# Antibody Fv variants against a Bacillales DUF3992 domain-containing protein

Target, the DUF3992 domain-containing protein or one domain of it (residues unprefixed): MAKLGSCCGSKTSVHDSVCQDVTLTDETPVIVWENSTPFSINGTILVENASSSTADVTLTVTSNPATPAIAAIAPGNSVSVTANNISDIQLAGEAAEVANVKISYSLNYNF

Starting Fv (heavy chain H:, light chain L:, each numbered sequentially): VH: EVQLVQSGAEVKKPGSSVKVSCKASGYTFRDYGISWVRQAPGQGLEWMGEIYLRADATYYAQKFQGRVTITADESTSTAYMELSSLRSEDTAVYYCARNHKQGKKGTAYWGQGTLVTVSS VL: NFMLTQPHSVSESPGKTVTISCTRSSGKIVRYFVQWYQQRPGSAPTTVIYRRIFRPSGVPDRFSGSIDSSSNSASLTISGLKTEDEADYYCQSKDYSTKVRVFGGGTKLTVL

Folding the sequences together gives this model.
């Protein structure tokens, strides 16, 4: 499978993996990833809400076709979502509460 | 069943104050914020402010800053909104509403409304 | 602060689809949650959409919410329109820096 540097007459996939810690202190949506490229990007997102959190977490993945948003990921729980044509990934907590979140995503770029 | 039951209608003179109560039941009172929203006759909804007991936080719309006081009594599960220096334009229906929270279907519940009439 | 602008009125026939817009005056709407409330005459408002797209229990799935970044607006879409849907509809969003909630001016939906 060709990765970067392929041209002429072939499709190439590039895989990126990111893992980051996010602290959510209110209901403000936080954009953790946004597609700024002209390419179609598919992937899988894993959200882990730490048991130390007091707030549920909302995961919104803007995609085509639309992916059901995850309204509540309770403290101590994890949820994963696979989506196509992802334009952004957002997290939000609760007003006046704290959520300690680890978010991991594996994205595939198609040239 | 979540319910928010408000105190009855009031008639007030200009310059006086009104205190509207909102008694909550069917949920853990301190876990949700309570907003106060008013609606003058024939007009739209206007947010006045909200209180979050767990965070010991109260927020007010700038228009009402200095005239509105929002409080809550956890022992009776009751929120209060007091509006002072009443004017005729304060004639409205005043609603309390429980702010929504993640994962709770039907997350916003509204009280039945309290008509406050300000007339000379 | 920002404003939320809604059309004053919309009308449509039973069985058809209507869309009510809510345009944010400043700041990108994609960075804010939007709630939608229904108010029938003489009644308290009820929530039909929260946090852009979620329906409370008991709200029919013919009610849907969406966000359009290019027009900087949120939309409430009601399909399979019924006469009981005739009401005033308000959008609402929060300014997270000041913690102030802002309502749109409201849209009167008439079902002809």
């Amino acid at each position: 499978m060709a990765k970067l540097g392929s041209c002429c007459g072939s499709k190439t996939s590039v895989h990126d993996s990111v893992c980051q810690d996010v602290t959510l202190t209110d209901e403000t949506p936080v954009i953790v990833w946004e597609n700024s490229t002209p390419f179609s990007i598919n992937g899988t997102i894993l959200v882990e809400n730490a048991s130390s959190s007091t707030a549920d977490v909302t995961l919104t993945v803007t995609s085509n076709p639309a992916t059901p948003a995850i309204a509540a990921i309770a403290p101590g729980n994890s949820v994963s979502v696979t989506a196509n044509n992802i334009s952004d990934i957002q997290l939000a907590g609760e007003a006046a509460e704290v959520a300690n979140v680890k978010i991991s995503y594996s994205l595939n770029y198609n040239f | 069943e979540v319910q928010l039951v408000q105190s009855g209608a009031e008639v007030k003179k200009p310059g006086s104050s009104v205190k509207v109560s909102c008694k909550a039941s069917g949920y853990t009172f301190r876990d949700y914020g309570i907003s106060w929203v008013r609606q003058a006759p024939g007009q739209g909804l206007e947010w006045m402010g909200e209180i979050y007991l767990r965070a010991d936080a109260t927020y007010y719309a700038q228009k009402f800053q200095g005239r509105v006081t929002i409080t809550a009594d956890e022992s009776t599960s009751t929120a209060y909104m007091e509006l002072s220096s009443l004017r005729s334009e304060d004639t409205a229906v005043y609603y309390c509403a429980r702010n929504h929270k993640q994962g709770k279907k039907g997350t916003a519940y509204w009280g039945q409304g309290t008509l406050v009439t300000v007339s000379s | 602060n920002f404003m939320l602008t809604q059309p004053h009125s919309v009308s449509e026939s039973p069985g058809k689809t209507v869309t009510i817009s809510c345009t944010r005056s400043s700041g990108k709407i994609v960075r804010y949650f939007v709630q939608w409330y229904q108010q029938r005459p003489g009644s308290a408002p009820t929530t039909v959409i929260y946090r852009r797209i979620f329906r409370p229990s008991g709200v029919p799935d013919r009610f849907s919410g969406s966000i359009d970044s290019s027009s900087n607006s949120a939309s409430l879409t009601i399909s399979g329109l019924k006469t009981e849907d005739e009401a005033d509809y308000y959008c609402q969003s929060k300014d997270y820096s000041t913690k102030v909630r802002v309502f749109g001016g409201g849209t009167k939906l008439t079902v002809l």

All structures and binding effects here are computational predictions, not experimental measurements.

## 1. L:Y96H

L:Y96H replaces a CDR-L3 tyrosine that rests against T28 and P29 in a target loop. The mutation is predicted to be neutral, and the starting Fv remains the parent sequence. Histidine keeps the T28 contact but loses P29, suggesting that covering the proline from this position adds little.

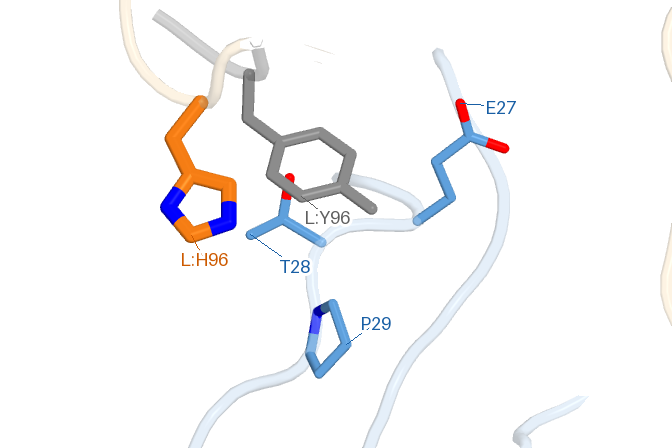
L:Y96H, with the old side chain in gray, the new one in orange, and target residues E27, T28 and P29 in blue. These views use one predicted model apiece and draw its polar contacts as dashes; only those that persist from model to model count as bonds in the text.

## 2. L:F33E and L:F54V

This variant changes two phenylalanines: L:F33 in CDR-L1, which contacts P29 and A92, and L:F54 in CDR-L2, which lies against T58, A69 and A71. Predicted binding is weaker, so neither mutation is kept.

Neither new residue makes a steady contact. L:V30 loses its backbone hydrogen bond to Q90 and L:R51 its links to G93 and E94, although H:R54 gains a salt bridge to E97. A carboxylate and a short valine probably cover these largely nonpolar patches poorly, but their effects cannot be separated.

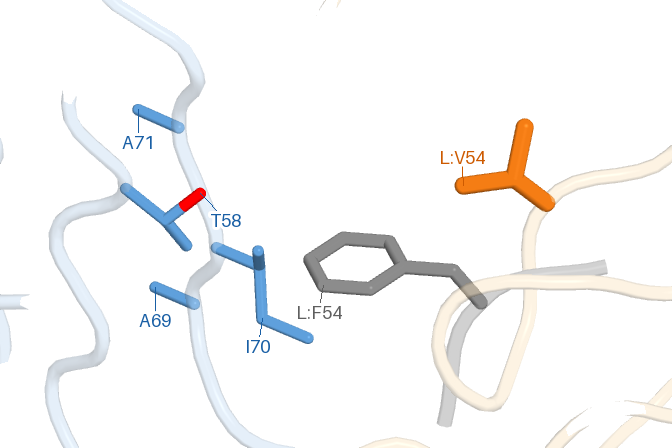
L:F54V beside target residues T58, A69, I70 and A71.

## 3. H:Q102Y

H:Q102 in CDR-H3 touches D56 and A72, hydrogen-bonds to T58, and bonds to E94 through its own backbone. With tyrosine here, predicted affinity is about the same, and the parent sequence stands.

Only the backbone bond survives. H:G103 adds another to E94, while L:R51 loses its salt bridge to that residue. The glutamine's side-chain contacts may be dispensable, or the added bond may compensate.

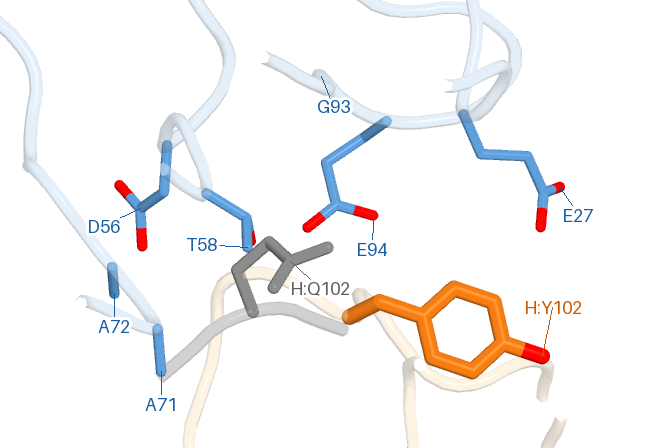
H:Q102Y among target residues including D56, T58, A72 and E94.

## 4. H:Y52F and L:Y96W

Two tyrosines become other aromatics: H:Y52 in CDR-H2, which sits against A95, and L:Y96, against T28 and P29. The variant matches the parent sequence in silico and is not adopted.

H:F52 reaches both A95 and A96, while L:W96 retains only T28. Nearby, L:F33 gains contact with E27 and L:K94 pairs with D26. The H:Y52 hydroxyl appears unnecessary in this combination, perhaps because the ring supplies the packing.

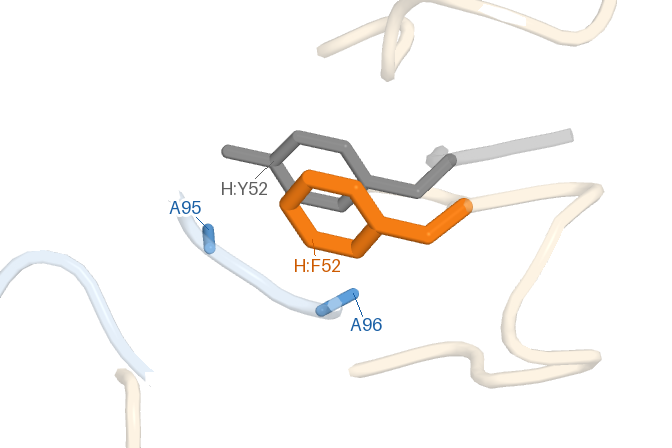
H:Y52F next to target residues A95 and A96.

## 5. H:G103S and L:Y32N

H:G103 in CDR-H3 only grazes A71 and A72, and L:Y32 in CDR-L1 has no persistent target contact. Changing them to serine and asparagine is predicted to be neutral, leaving the parent sequence in place.

H:S103 brushes D56 and E94, L:N32 brushes P29, and H:Q102 gains a hydrogen bond to the A71 backbone. Both mutated positions stay peripheral, which may explain the lack of effect.

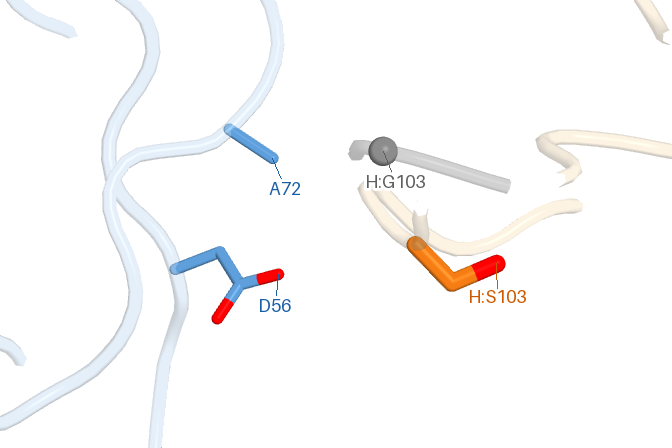
H:G103S with target residues D56 and A72.

## 6. L:R51F and L:I53L

Both mutations fall in CDR-L2. L:R51 hydrogen-bonds to T58 and the G93 backbone and forms a salt bridge with E94; L:I53 makes only glancing contact with A69. The variant underperforms by a wide margin in silico and is dropped.

L:F51 finds no stable partner. L:L53 settles against P68, H:R54 pairs with E97, and H:Q102 bonds to the G93 backbone, but these gains do not compensate. Phenylalanine cannot reproduce arginine's polar network, a plausible cause, though neither mutation is tested alone.

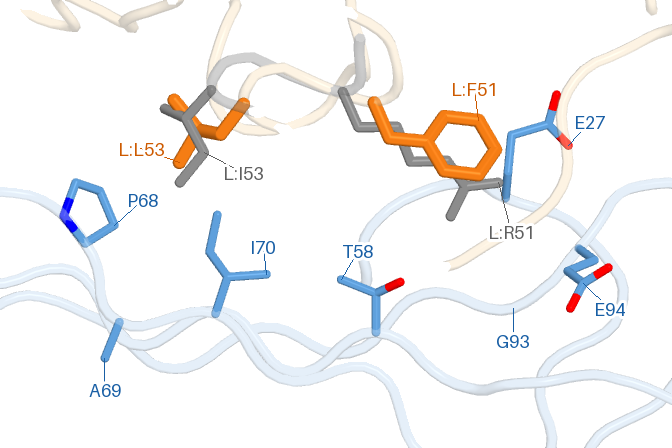
L:R51F and L:I53L with target residues including T58, P68, A69, G93 and E94.

## 7. H:R54K and L:Y32N

Neither H:R54 in CDR-H2 nor L:Y32 holds a steady target contact in the parent sequence. With lysine and asparagine in their places, predicted affinity is higher, and this variant becomes the parent sequence.

H:K54 lies against A96 and forms a salt bridge with E97. L:N32 remains unengaged, and L:R101 loses its bridge to E27. The lysine's fit against this acidic loop is the likelier explanation, since L:Y32N also appears in neutral variant 5, but no variant isolates either mutation.

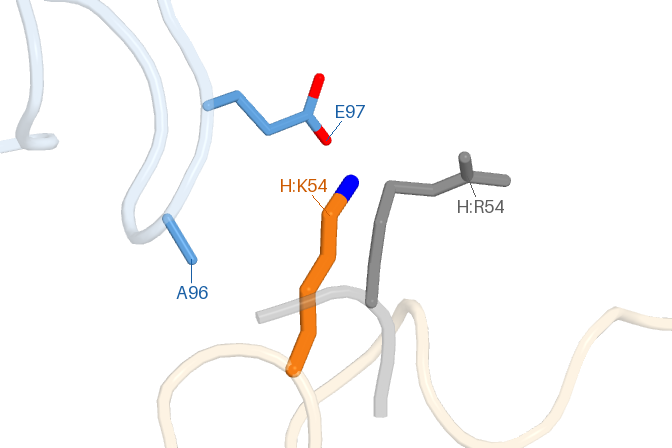
H:R54K beside target residues A96 and E97.

## 8. L:Y96S

L:Y96, now touching E27, T28 and P29, is shortened to serine. Predicted binding is essentially unchanged, and tyrosine stays.

Serine only skims T28. Elsewhere, L:R31 pairs with D88, L:K99 bonds to T28 and L:R101 regains E27, while H:Y52 loses A96 and H:K54 loses its E97 bridge. Together with the histidine and tryptophan variants, this suggests a tolerant position that needs no ring.

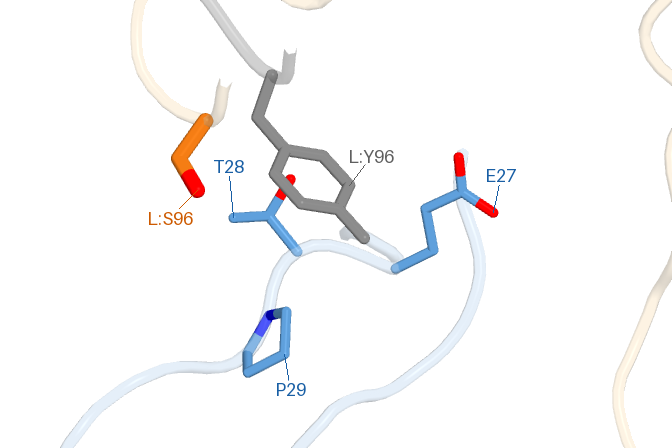
L:Y96S with target residues E27, T28 and P29.

## 9. H:K104F

H:K104F puts an aromatic ring in place of a CDR-H3 lysine that scarcely reaches D56. The mutation is predicted to be strongly deleterious and is discarded.

The variant cannot be placed reliably on the target, so contacts do not explain the result. The lysine may support the loop's shape or offer useful charge near an acidic surface.

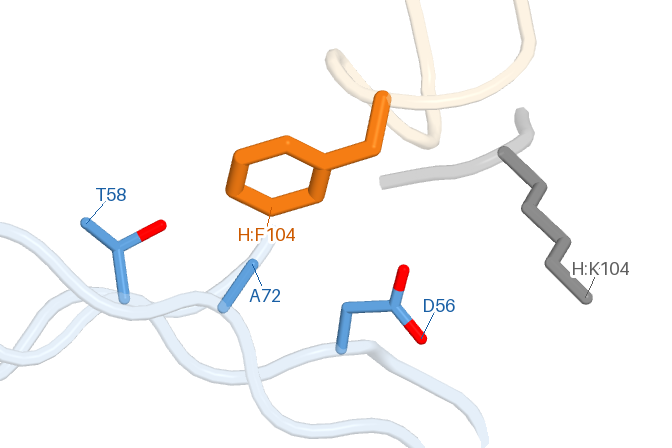
H:K104F with target residues D56, T58 and A72.

## 10. H:A55I

H:A55 in CDR-H2, in marginal contact with A96, is enlarged to isoleucine. This variant outperforms the parent sequence in silico and replaces it.

Isoleucine packs against A96, probably filling space that a methyl group leaves open. L:R31 and L:R101 gain salt bridges to D88 and E27, respectively, and L:R52 gains packing with T60. The improvement comes despite the loss of the H:K54 bridge to E97.

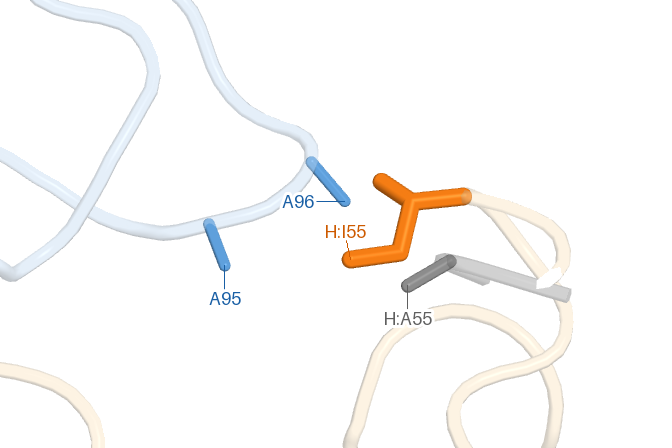
H:A55I next to target residues A95 and A96.

## 11. H:K101G and L:R52N

H:K101 in CDR-H3 runs along E94 and E97, forming a salt bridge with the latter. L:R52 in CDR-L2 hydrogen-bonds to T60 and Q90 and leans on T60 and I70. Replacing them with glycine and asparagine leaves predicted affinity about level, and the pair is not carried forward.

H:G101 hardly meets E94, and L:N52 keeps only I70. However, H:K54 regains its E97 bridge, H:K105 moves against E97, and L:R31 contacts Q90. These residues may compensate, or one mutation may offset the other.

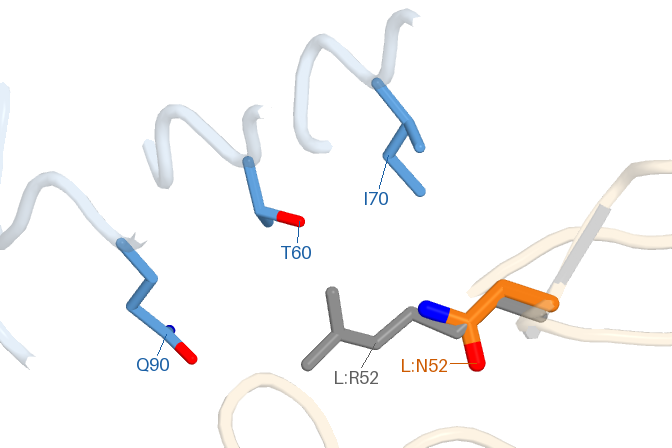
L:R52N with target residues T60, I70 and Q90.

## 12. H:K101H and L:F54I

Histidine replaces H:K101 at E94 and E97, and isoleucine replaces L:F54, which now covers I70, A71 and A72. Predicted binding is much weaker, and the parent sequence is retained.

H:H101 touches both glutamates but trades the salt bridge for a hydrogen bond to E97. L:I54 reaches only A71. H:Y52 loses a hydrogen bond to the A95 backbone and H:Q102 loses D56 and T58, while H:K54 and H:G103 gain links to E97 and E94. Reduced charge and poorer coverage of the strand could both contribute.

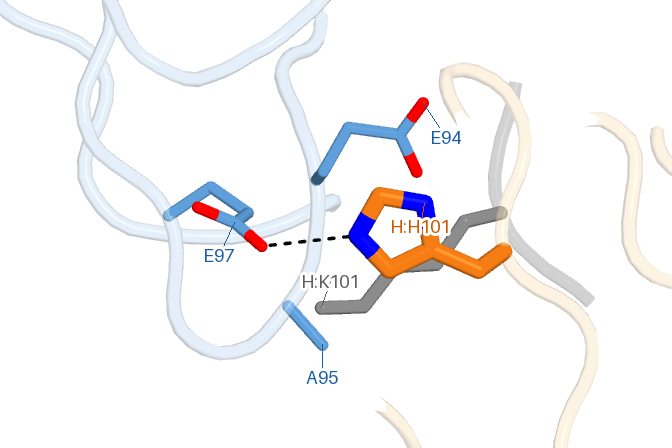
H:K101H beside target residues E94, A95 and E97.

## 13. H:K101T

This time H:K101, the partner of E94 and E97, changes alone, to threonine. Predicted affinity is lower, so lysine stays.

Threonine makes only faint contact with E94. H:K54 and H:G103 again gain their links, but H:Y52 loses its A95 hydrogen bond and A96 contact, and L:R52 its T60 packing. Lysine's reach and charge probably suit the two glutamates. If so, something in variant 11, perhaps L:R52N or the H:K105 contact, masks the cost of glycine.

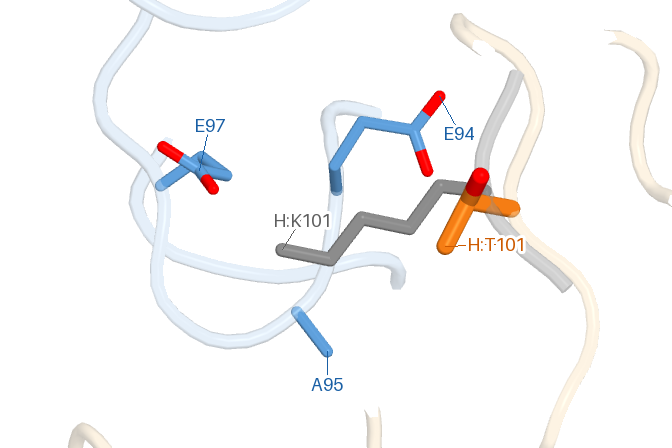
H:K101T beside target residues E94, A95 and E97.

## 14. L:R52Y

L:R52Y replaces the arginine that bonds to T60 and Q90 and rests on T60 and I70. The mutation is predicted to be beneficial and is kept.

Tyrosine contacts only I70. Framework residue L:Y50 gains a hydrogen bond to E94, and H:K101 gains one to the A95 backbone. Against this, H:Y52 loses its A95 bond and A96 contact, H:Q102 loses its T58 bond, and H:E50 approaches the like-charged E27. A ring may suit hydrophobic I70 better than arginine does, though the surrounding rearrangement could matter as much.

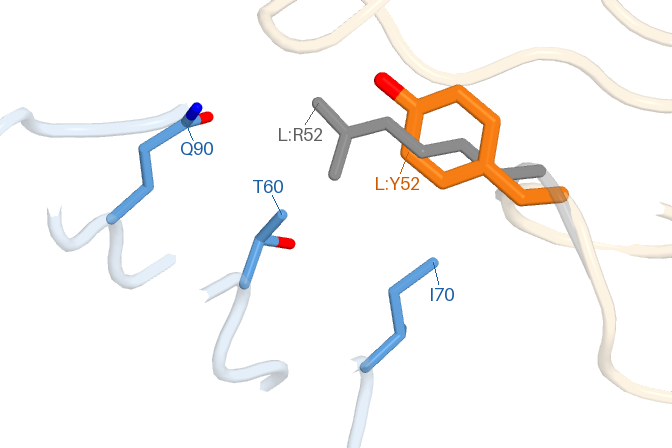
L:R52Y with target residues T60, I70 and Q90.

## Final design

Variant 14 is the best overall. It carries H:R54K, H:A55I, L:Y32N and L:R52Y, its interface is modelled with confidence, and its predicted binding is much stronger than that of the starting Fv.

Final sequence: VH: EVQLVQSGAEVKKPGSSVKVSCKASGYTFRDYGISWVRQAPGQGLEWMGEIYLKIDATYYAQKFQGRVTITADESTSTAYMELSSLRSEDTAVYYCARNHKQGKKGTAYWGQGTLVTVSS VL: NFMLTQPHSVSESPGKTVTISCTRSSGKIVRNFVQWYQQRPGSAPTTVIYRYIFRPSGVPDRFSGSIDSSSNSASLTISGLKTEDEADYYCQSKDYSTKVRVFGGGTKLTVL

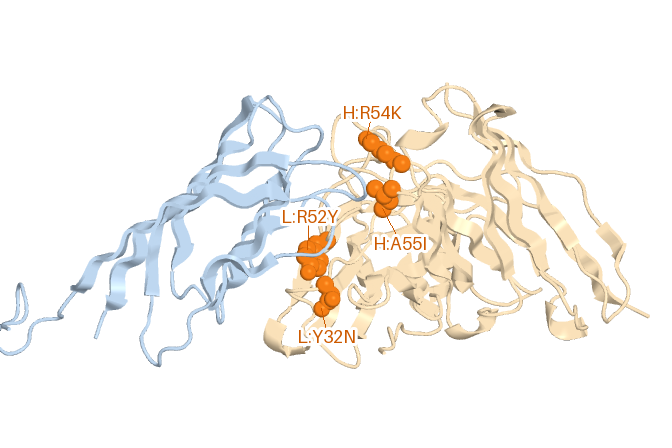
The final complex, with the target in pale blue, the binder in pale orange, and side chains that differ from the start as orange spheres.

## What this target wants from a binder

The predictions favor long, positively charged side chains facing the acidic loops. L:R51 engages E94 along with T58 and G93, while H:K54, H:K101 and H:K105 gather around E97. L:K94, L:K99 and L:R101 meet the D26–E27 pair, and L:R31 bridges to E34 and D88 on the strands, although these four and H:K105 are untested by mutation.

They also favor nonpolar bulk on the uncharged patches: isoleucine at H:55 against A96, and tyrosine at L:52 against I70. Paired mutations suggest keeping the rings of L:F33 over P29 and A92 and of L:F54 over I70 to A72. L:96 accepts varied side chains, and H:102 tolerates tyrosine.

The predictions argue against threonine at H:101 and phenylalanine at H:104, even though the latter position makes little direct contact. Replacing L:R51 with a nonpolar residue, or trading the L:F33 and L:F54 rings for acidic or smaller side chains, also looks unfavorable, though that evidence comes only from combined mutations.